User: A phenylalanine sits amid the helices that form a binding site on CG31294, a Drosophila protein, and an 88-residue minibinder is designed to cover it.

Target: MHEHQHEQLHEDFLAQPSKVNDLMKFISDIANANKMELGNCEYRRTMYDKAIEFYSRGLDYITDTPVLFCNRALCYIKKRDFKRALMDLEHVLNDLDQKCLRAWLYKAGALKRLNNEAGFEECIDNARRFNRANLAYVDVFLEKMRSDF

Starting binder: MRRRLSYEELVEQALRRFRRIVLAIIPGGLDEEDARLKAERISDPEIREAALAMVEAYYSGDKEDFIERAVELFEVILEKAVERERRR

In silico complex, binder last:
């Protein structure tokens, strides 16, 4: 029937905003997940600069991914760039997910490394306040911090 | 005689094939060469060409080009589904 209607099929599909949005979301989700996995691979190889690059590319596709910000912040912490780590973690906590346990704990660790004991205690208090079901994990993190610092 | 597929059913079929192709090529890919080799296994030459263009755009780092090439890959897949149904 419409064997020569390539442009018509293109325009018909593009005229359906919800279907185009679903397709674009799938593509962006796949790219975001692939960049995260590539970043994780480089992180396991202790190639933190490359891991940061991959996590940043993932954030280009889906700009509000708390896991990617936390992963990138951990890379910054391993590089002892606590300022950049805090920027990512504060973005998560202020703009994306106030309850994010990883973000509170990584922020606490970074502030402890910067000798900001009051900031560290505040982060631990908030980690507990927003994550009452995970208090055992907070305690494990604190124990690891004492042995690592 | 079996009922012909509606346009919406053909779109759903094309989406399923598109997702299968993209998941085979992009997730788990180690680098551009691995993704290119996977795309080259596609038997349909028009789909293969569109998939290869998508891979090149993805690894170029140009996000907008990648999304555009991926949409074009879907459109080729949809066109093939429509043509196949018309000839049944």
């Amino acid at each position: 029937m419409h064997e020569h209607q390539h442009e018509q099929l293109h325009e018909d599909f593009l005229a359906q905003p919800s279907k185009v949005n679903d397709l674009m979301k799938f593509i962006s989700d796949i790219a975001n997940a692939n960049k995260m996995e590539l970043g994780n691979c480089e992180y396991r190889r202790t190639m933190y600069d490359k891991a940061i690059e991959f996590y940043s590319r993932g954030l280009d596709y889906i700009t509000d991914t708390p896991v990617l910000f936390c992963n990138r912040a951990l890379c910054y912490i391993k590089k002892r760039d606590f300022k950049r780590a805090l920027m990512d973690l504060e973005h998560v906590l202020n703009d994306l997910d106030q309850k994010c346990l990883r973000a509170w704990l990584y922020k606490a660790g970074a502030l402890k490394r910067l000798n900001n004991e009051a900031g560290f205690e505040e982060c631990i208090d908030n980690a507990r306040r927003f994550n009452r079901a995970n208090l055992a994990y907070v305690d494990v993190f604190l124990e690891k911090m004492r042995s690592d610092f | 005689m079996r009922r012909r597929l509606s346009y919406e059913e053909l779109v759903e079929q094309a989406l399923r094939r598109f997702r299968r192709i993209v998941l085979a090529i992009i997730p788990g890919g180690l680098d551009e060469e691995d993704a290119r080799l996977k795309a080259e296994r596609i038997s349909d030459p028009e789909i293969r060409e569109a998939a290869l263009a998508m891979v090149e755009a993805y690894y170029s780092g140009d996000k907008e080009d990648f999304i555009e090439r991926a949409v074009e890959l879907f459109e080729v897949i949809l066109e093939k589904a429509v043509e196949r149904e018309r000839r049944r």

How does the binder meet that site?

Reply: Mainly through its first and fourth helices, with the first lying against that ring, the target's F26. All structures and outcomes here are model predictions, so experiments could tell a different story.

User: In the first round, does the binder bind better with L23I + L30F + E75K?

Reply: No, predicted binding is about the same, so the starting design stays. In helix 1, the binder's I23 keeps the target's F26 but loses I30. Its loop residue F30 only grazes the target's L38, and K75 in helix 4 gives up the glutamate's hydrogen bond to the target's H10. Small gains elsewhere, including a hydrogen bond from binder Y7 to target Q16, may compensate.

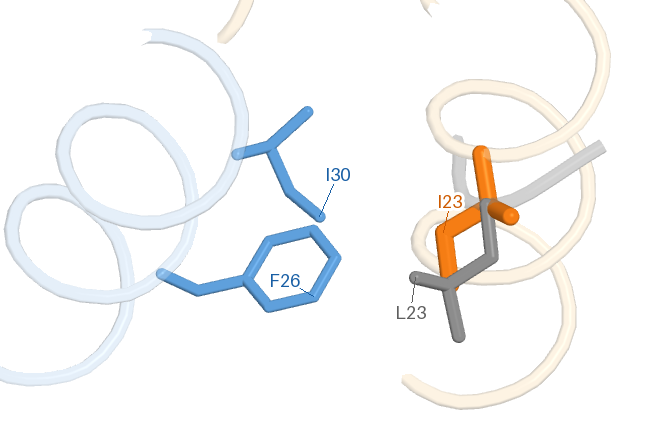
L23I beside the target's F26 and I30, with the old side chain gray, the new one orange and target residues blue. In every panel, a dashed line is a polar contact in that particular model; only those that persist from model to model count as bonds in the text.

User: What's R19N + I67K likely to do to binding?

Reply: Likely diminish it greatly, and the pair is dropped. The binder's R19 in helix 1 rests on the target's F26, and its I67 in helix 4 on the target's M24. The variant has no reliable placement, so its contacts are unknown, and this round cannot separate the two mutations.

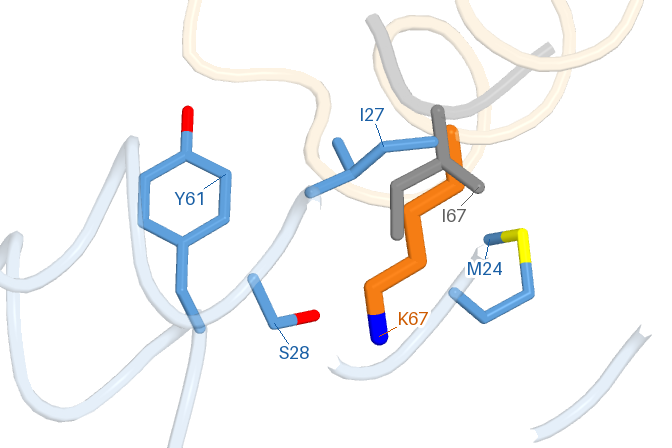
I67K with the target's M24, I27, S28 and Y61.

User: Is it correct that F18P outperforms the best design so far?

Reply: Incorrect; it is predicted to underperform badly, with no dependable pose. The binder's F18 reaches from helix 1 into a hydrophobic patch formed by the target's L23, F26 and I27. Proline removes that ring and lacks the backbone NH a helix needs, and either could matter.

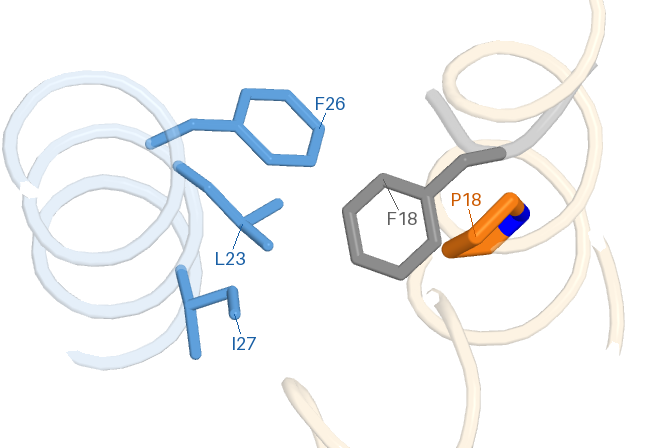
F18P with the target's L23, F26 and I27.

User: Does V82T make the binder stickier?

Reply: No, it is modelled as about equally sticky, and valine stays. Near the end of the binder's helix 4, both side chains touch the target's L9. Threonine has nearly valine's shape, and this edge of the interface seems to tolerate its hydroxyl.

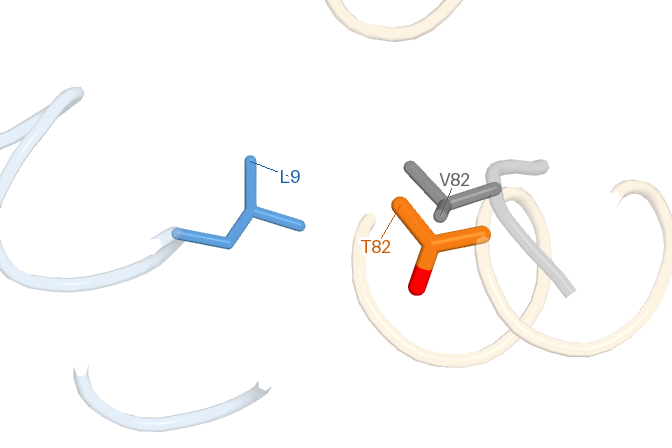
V82T beside the target's L9.

User: I'm curious whether L23F leaves the target bound more firmly.

Reply: No, just as firmly in the prediction, so leucine stays. The binder's L23 touches the target's F26 and I30, while phenylalanine keeps only I30. Together with the earlier isoleucine, that suggests this position accepts several hydrophobic shapes.

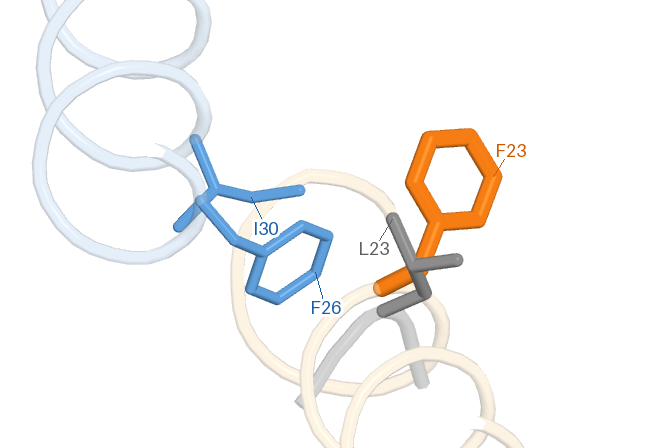
L23F with the target's F26 and I30.

User: Does it bind better with F66Y + V71L + E79K?

Reply: Yes, it is predicted to bind better, and this becomes the best design so far. All three lie in the binder's helix 4. Y66 keeps the ring's contacts with the target's I27 and Y61, adds A31, and hydrogen-bonds to the I27 backbone. The longer L71 extends from the target's L23 to M24 and I27. K79 settles against the target's H6, which glutamate only brushed. Any of them could contribute.

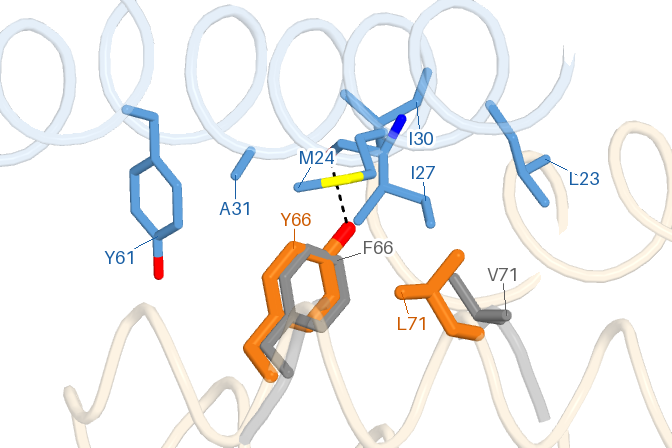
F66Y and V71L among the target's L23, M24, I27, I30, A31 and Y61.

User: What's I26L + L78E likely to do?

Reply: Likely weaken binding sharply; no trustworthy pose emerges, and neither is kept. The binder's loop residue I26 lies on the target's I30 and N34, while its L78 in helix 4 skims the target's F13. Altered loop packing or a charge beside that ring could be responsible.

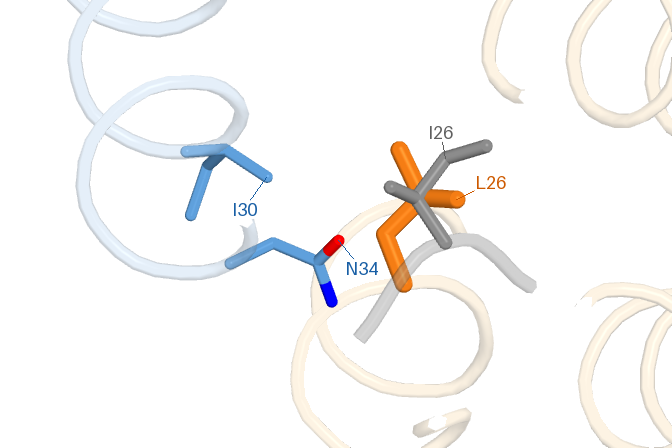
I26L with the target's I30 and N34.

User: Is it correct that F18A outperforms the best design so far?

Reply: Incorrect; its computed performance is far lower, with no convincing placement. Alanine suits helices, so the likelier problem here, probably shared with proline, is losing the ring that fills the space between the target's L23, F26 and I27.

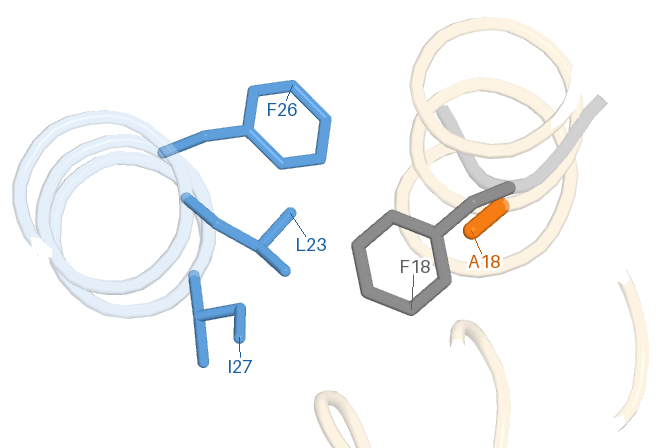
F18A laid onto the earlier design's pose, with the target's L23, F26 and I27.

User: Does R19V make it stickier?

Reply: No, it is predicted to be far less sticky, and its pose is uncertain. Arginine's long side chain lies against the target's F26. Valine is hydrophobic but short, and the earlier asparagine is short too, so reach or positive charge may be what the binder needs here.

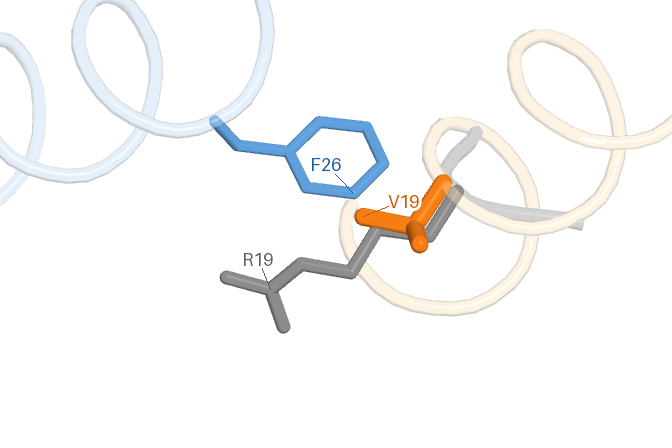
R19V laid onto the earlier design's pose, beside the target's F26.

User: Would Y7A + G28K leave the target bound more firmly?

Reply: Yes, more firmly by prediction, and both carry forward. In helix 1, the binder's Y7 touches the target's L9 and hydrogen-bonds to the F13 backbone, whereas alanine hardly reaches L9. Loop position 28 makes no lasting contact as either residue, so the mutated side chains don't explain the gain. The binder may simply sit better: its L15 gains the target's F13 and L23, and its G29 backbone hydrogen-bonds to the target's N34.

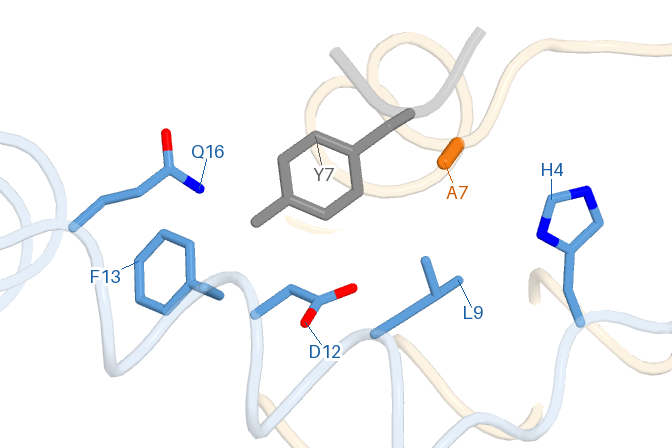
Y7A with the target's H4, L9, D12, F13 and Q16.

User: Does it bind better with F18I + Y66F?

Reply: No, predicted binding is worse, and both are discarded. The binder's I18 scarcely touches the target's L23 and misses F26 and I27. Its F66 still meets the target's I27 and Y61, but loses A31 and the hydrogen bond. Binder L71 also loses target I27. Either mutation could account for the drop.

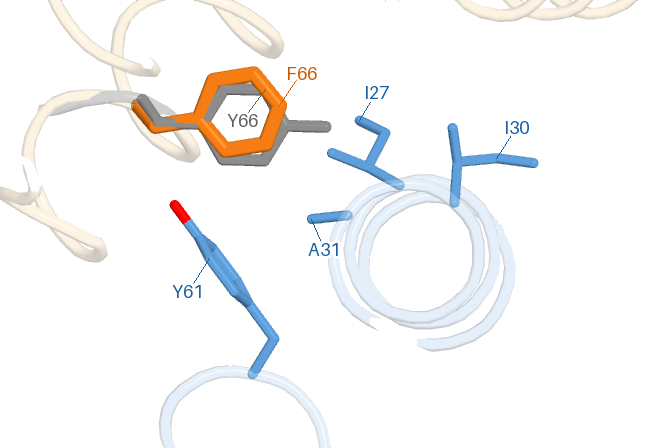
Y66F with the target's I27, I30, A31 and Y61.

User: What's L71A likely to do to binding?

Reply: Likely diminish it, so leucine stays. The binder's L71 presses against the target's L23 and I27, while alanine only brushes M24 and I27. Binder L15 also loses target L23, and a salt bridge between binder E12 and target K19 disappears. Leucine's bulk seems to support the surrounding fit.

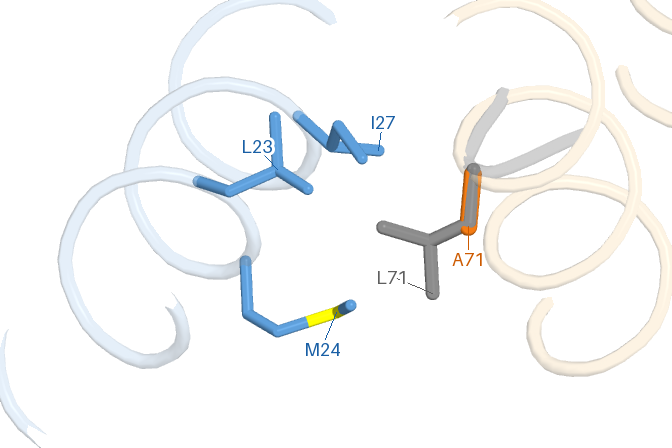
L71A with the target's L23, M24 and I27.

User: Is it correct that E75K + V82I outperforms the best design so far?

Reply: Incorrect; it underperforms in the model and is set aside. The binder's K75 trades packing on the target's H10 for a backbone hydrogen bond there and contact with L14. Its I82 keeps the target's H6 and adds L9. Those look like gains, but binder L15 loses target L23, and binder L78 loses target L9. These losses may outweigh them, though neither mutation can be singled out.

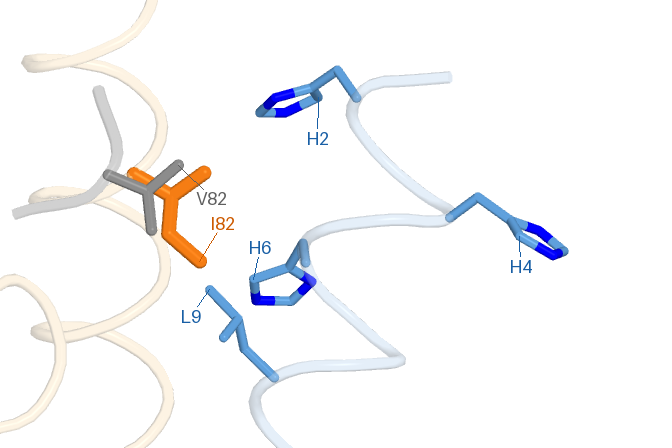
V82I with the target's H2, H4, H6 and L9.

User: Does V22E make it stickier?

Reply: No, far less sticky is the prediction, with no credible pose. The binder's V22 in helix 1 nestles against the target's F26 and I30. Glutamate would probably bury a charge on that greasy surface, losing water with no partner to compensate.

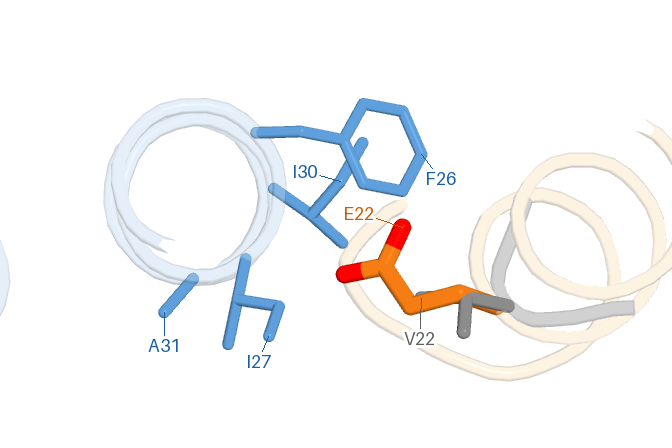
V22E laid onto the earlier design's pose, with the target's F26, I27, I30 and A31.

User: I'd like to know whether I67Q leaves the target bound more firmly.

Reply: Yes, it is computed to hold more firmly and becomes the best design so far. The binder's Q67 keeps the target's M24 and adds I27, perhaps because its longer, flexible side chain fits better. The loop contacts change too: binder K28 now lies on the target's A33 and E37, and the backbone hydrogen bond to target N34 passes from binder I26 and G29 to P27. Binder L15 loses target L23, so that contact is evidently dispensable.

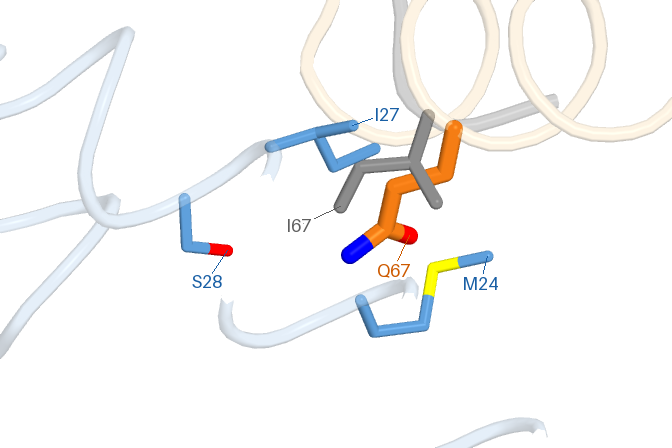
I67Q with the target's M24, I27 and S28.

User: Does it bind better with K28G + Y66F + K79E?

Reply: No, it is predicted to be far worse, and the pose shifts. The binder's G28 loses the target's A33 and E37. Its F66 gives up the hydrogen bond to the target's I27 and moves from Y61 toward I30 and A31, while its E79 touches the target's L9 instead of H6. Binder V22 and L78 lose target I30 and H10 respectively, and the P27 bond to target N34 goes. The damage is widespread and can't be assigned to one reversion.

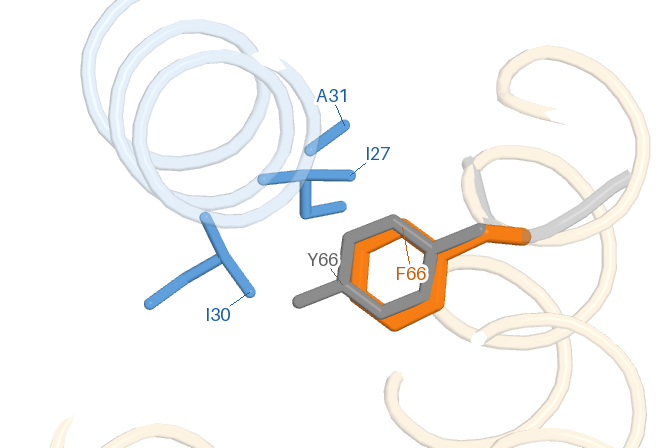
Y66F with the old binder laid onto the new pose, beside the target's I27, I30 and A31.

User: Which design comes out best overall?

Reply: The one carrying Y7A + G28K + F66Y + I67Q + V71L + E79K. It is predicted to bind far better than the start, with a confidently modelled interface.

Final binder: MRRRLSAEELVEQALRRFRRIVLAIIPKGLDEEDARLKAERISDPEIREAALAMVEAYYSGDKEDYQERALELFEVILKKAVERERRR

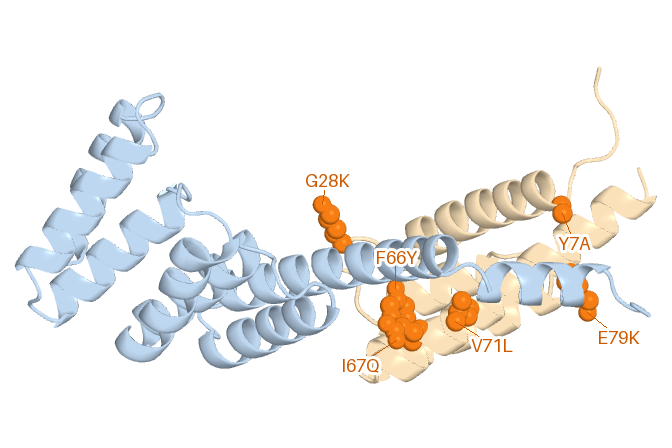
The final complex, with the target pale blue, the binder pale orange and side chains that differ from the start as orange spheres.

User: What does this target want from a binder?

Reply: The predictions favor close cover of its hydrophobic stretch at L23, M24, F26, I27 and I30. On the binder, that means an aromatic ring at 18, a long arginine at 19, a nonpolar valine at 22 and leucine-sized bulk at 71, with glutamine preferred to isoleucine at 67.

Around that core, the favored design has binder Y66 hydrogen-bonding to the target's I27 backbone, Y58 and the loop engaging the target's N34, and lysines at 28 and 79, though none of these is tested alone. Binder position 23 accepts other hydrophobic residues, 82 tolerates threonine, and 7 can do without its ring.

The predictions argue against shrinking binder positions 18, 19 or 71, placing a negative charge at 22, or giving up K28, Y66 and K79 together.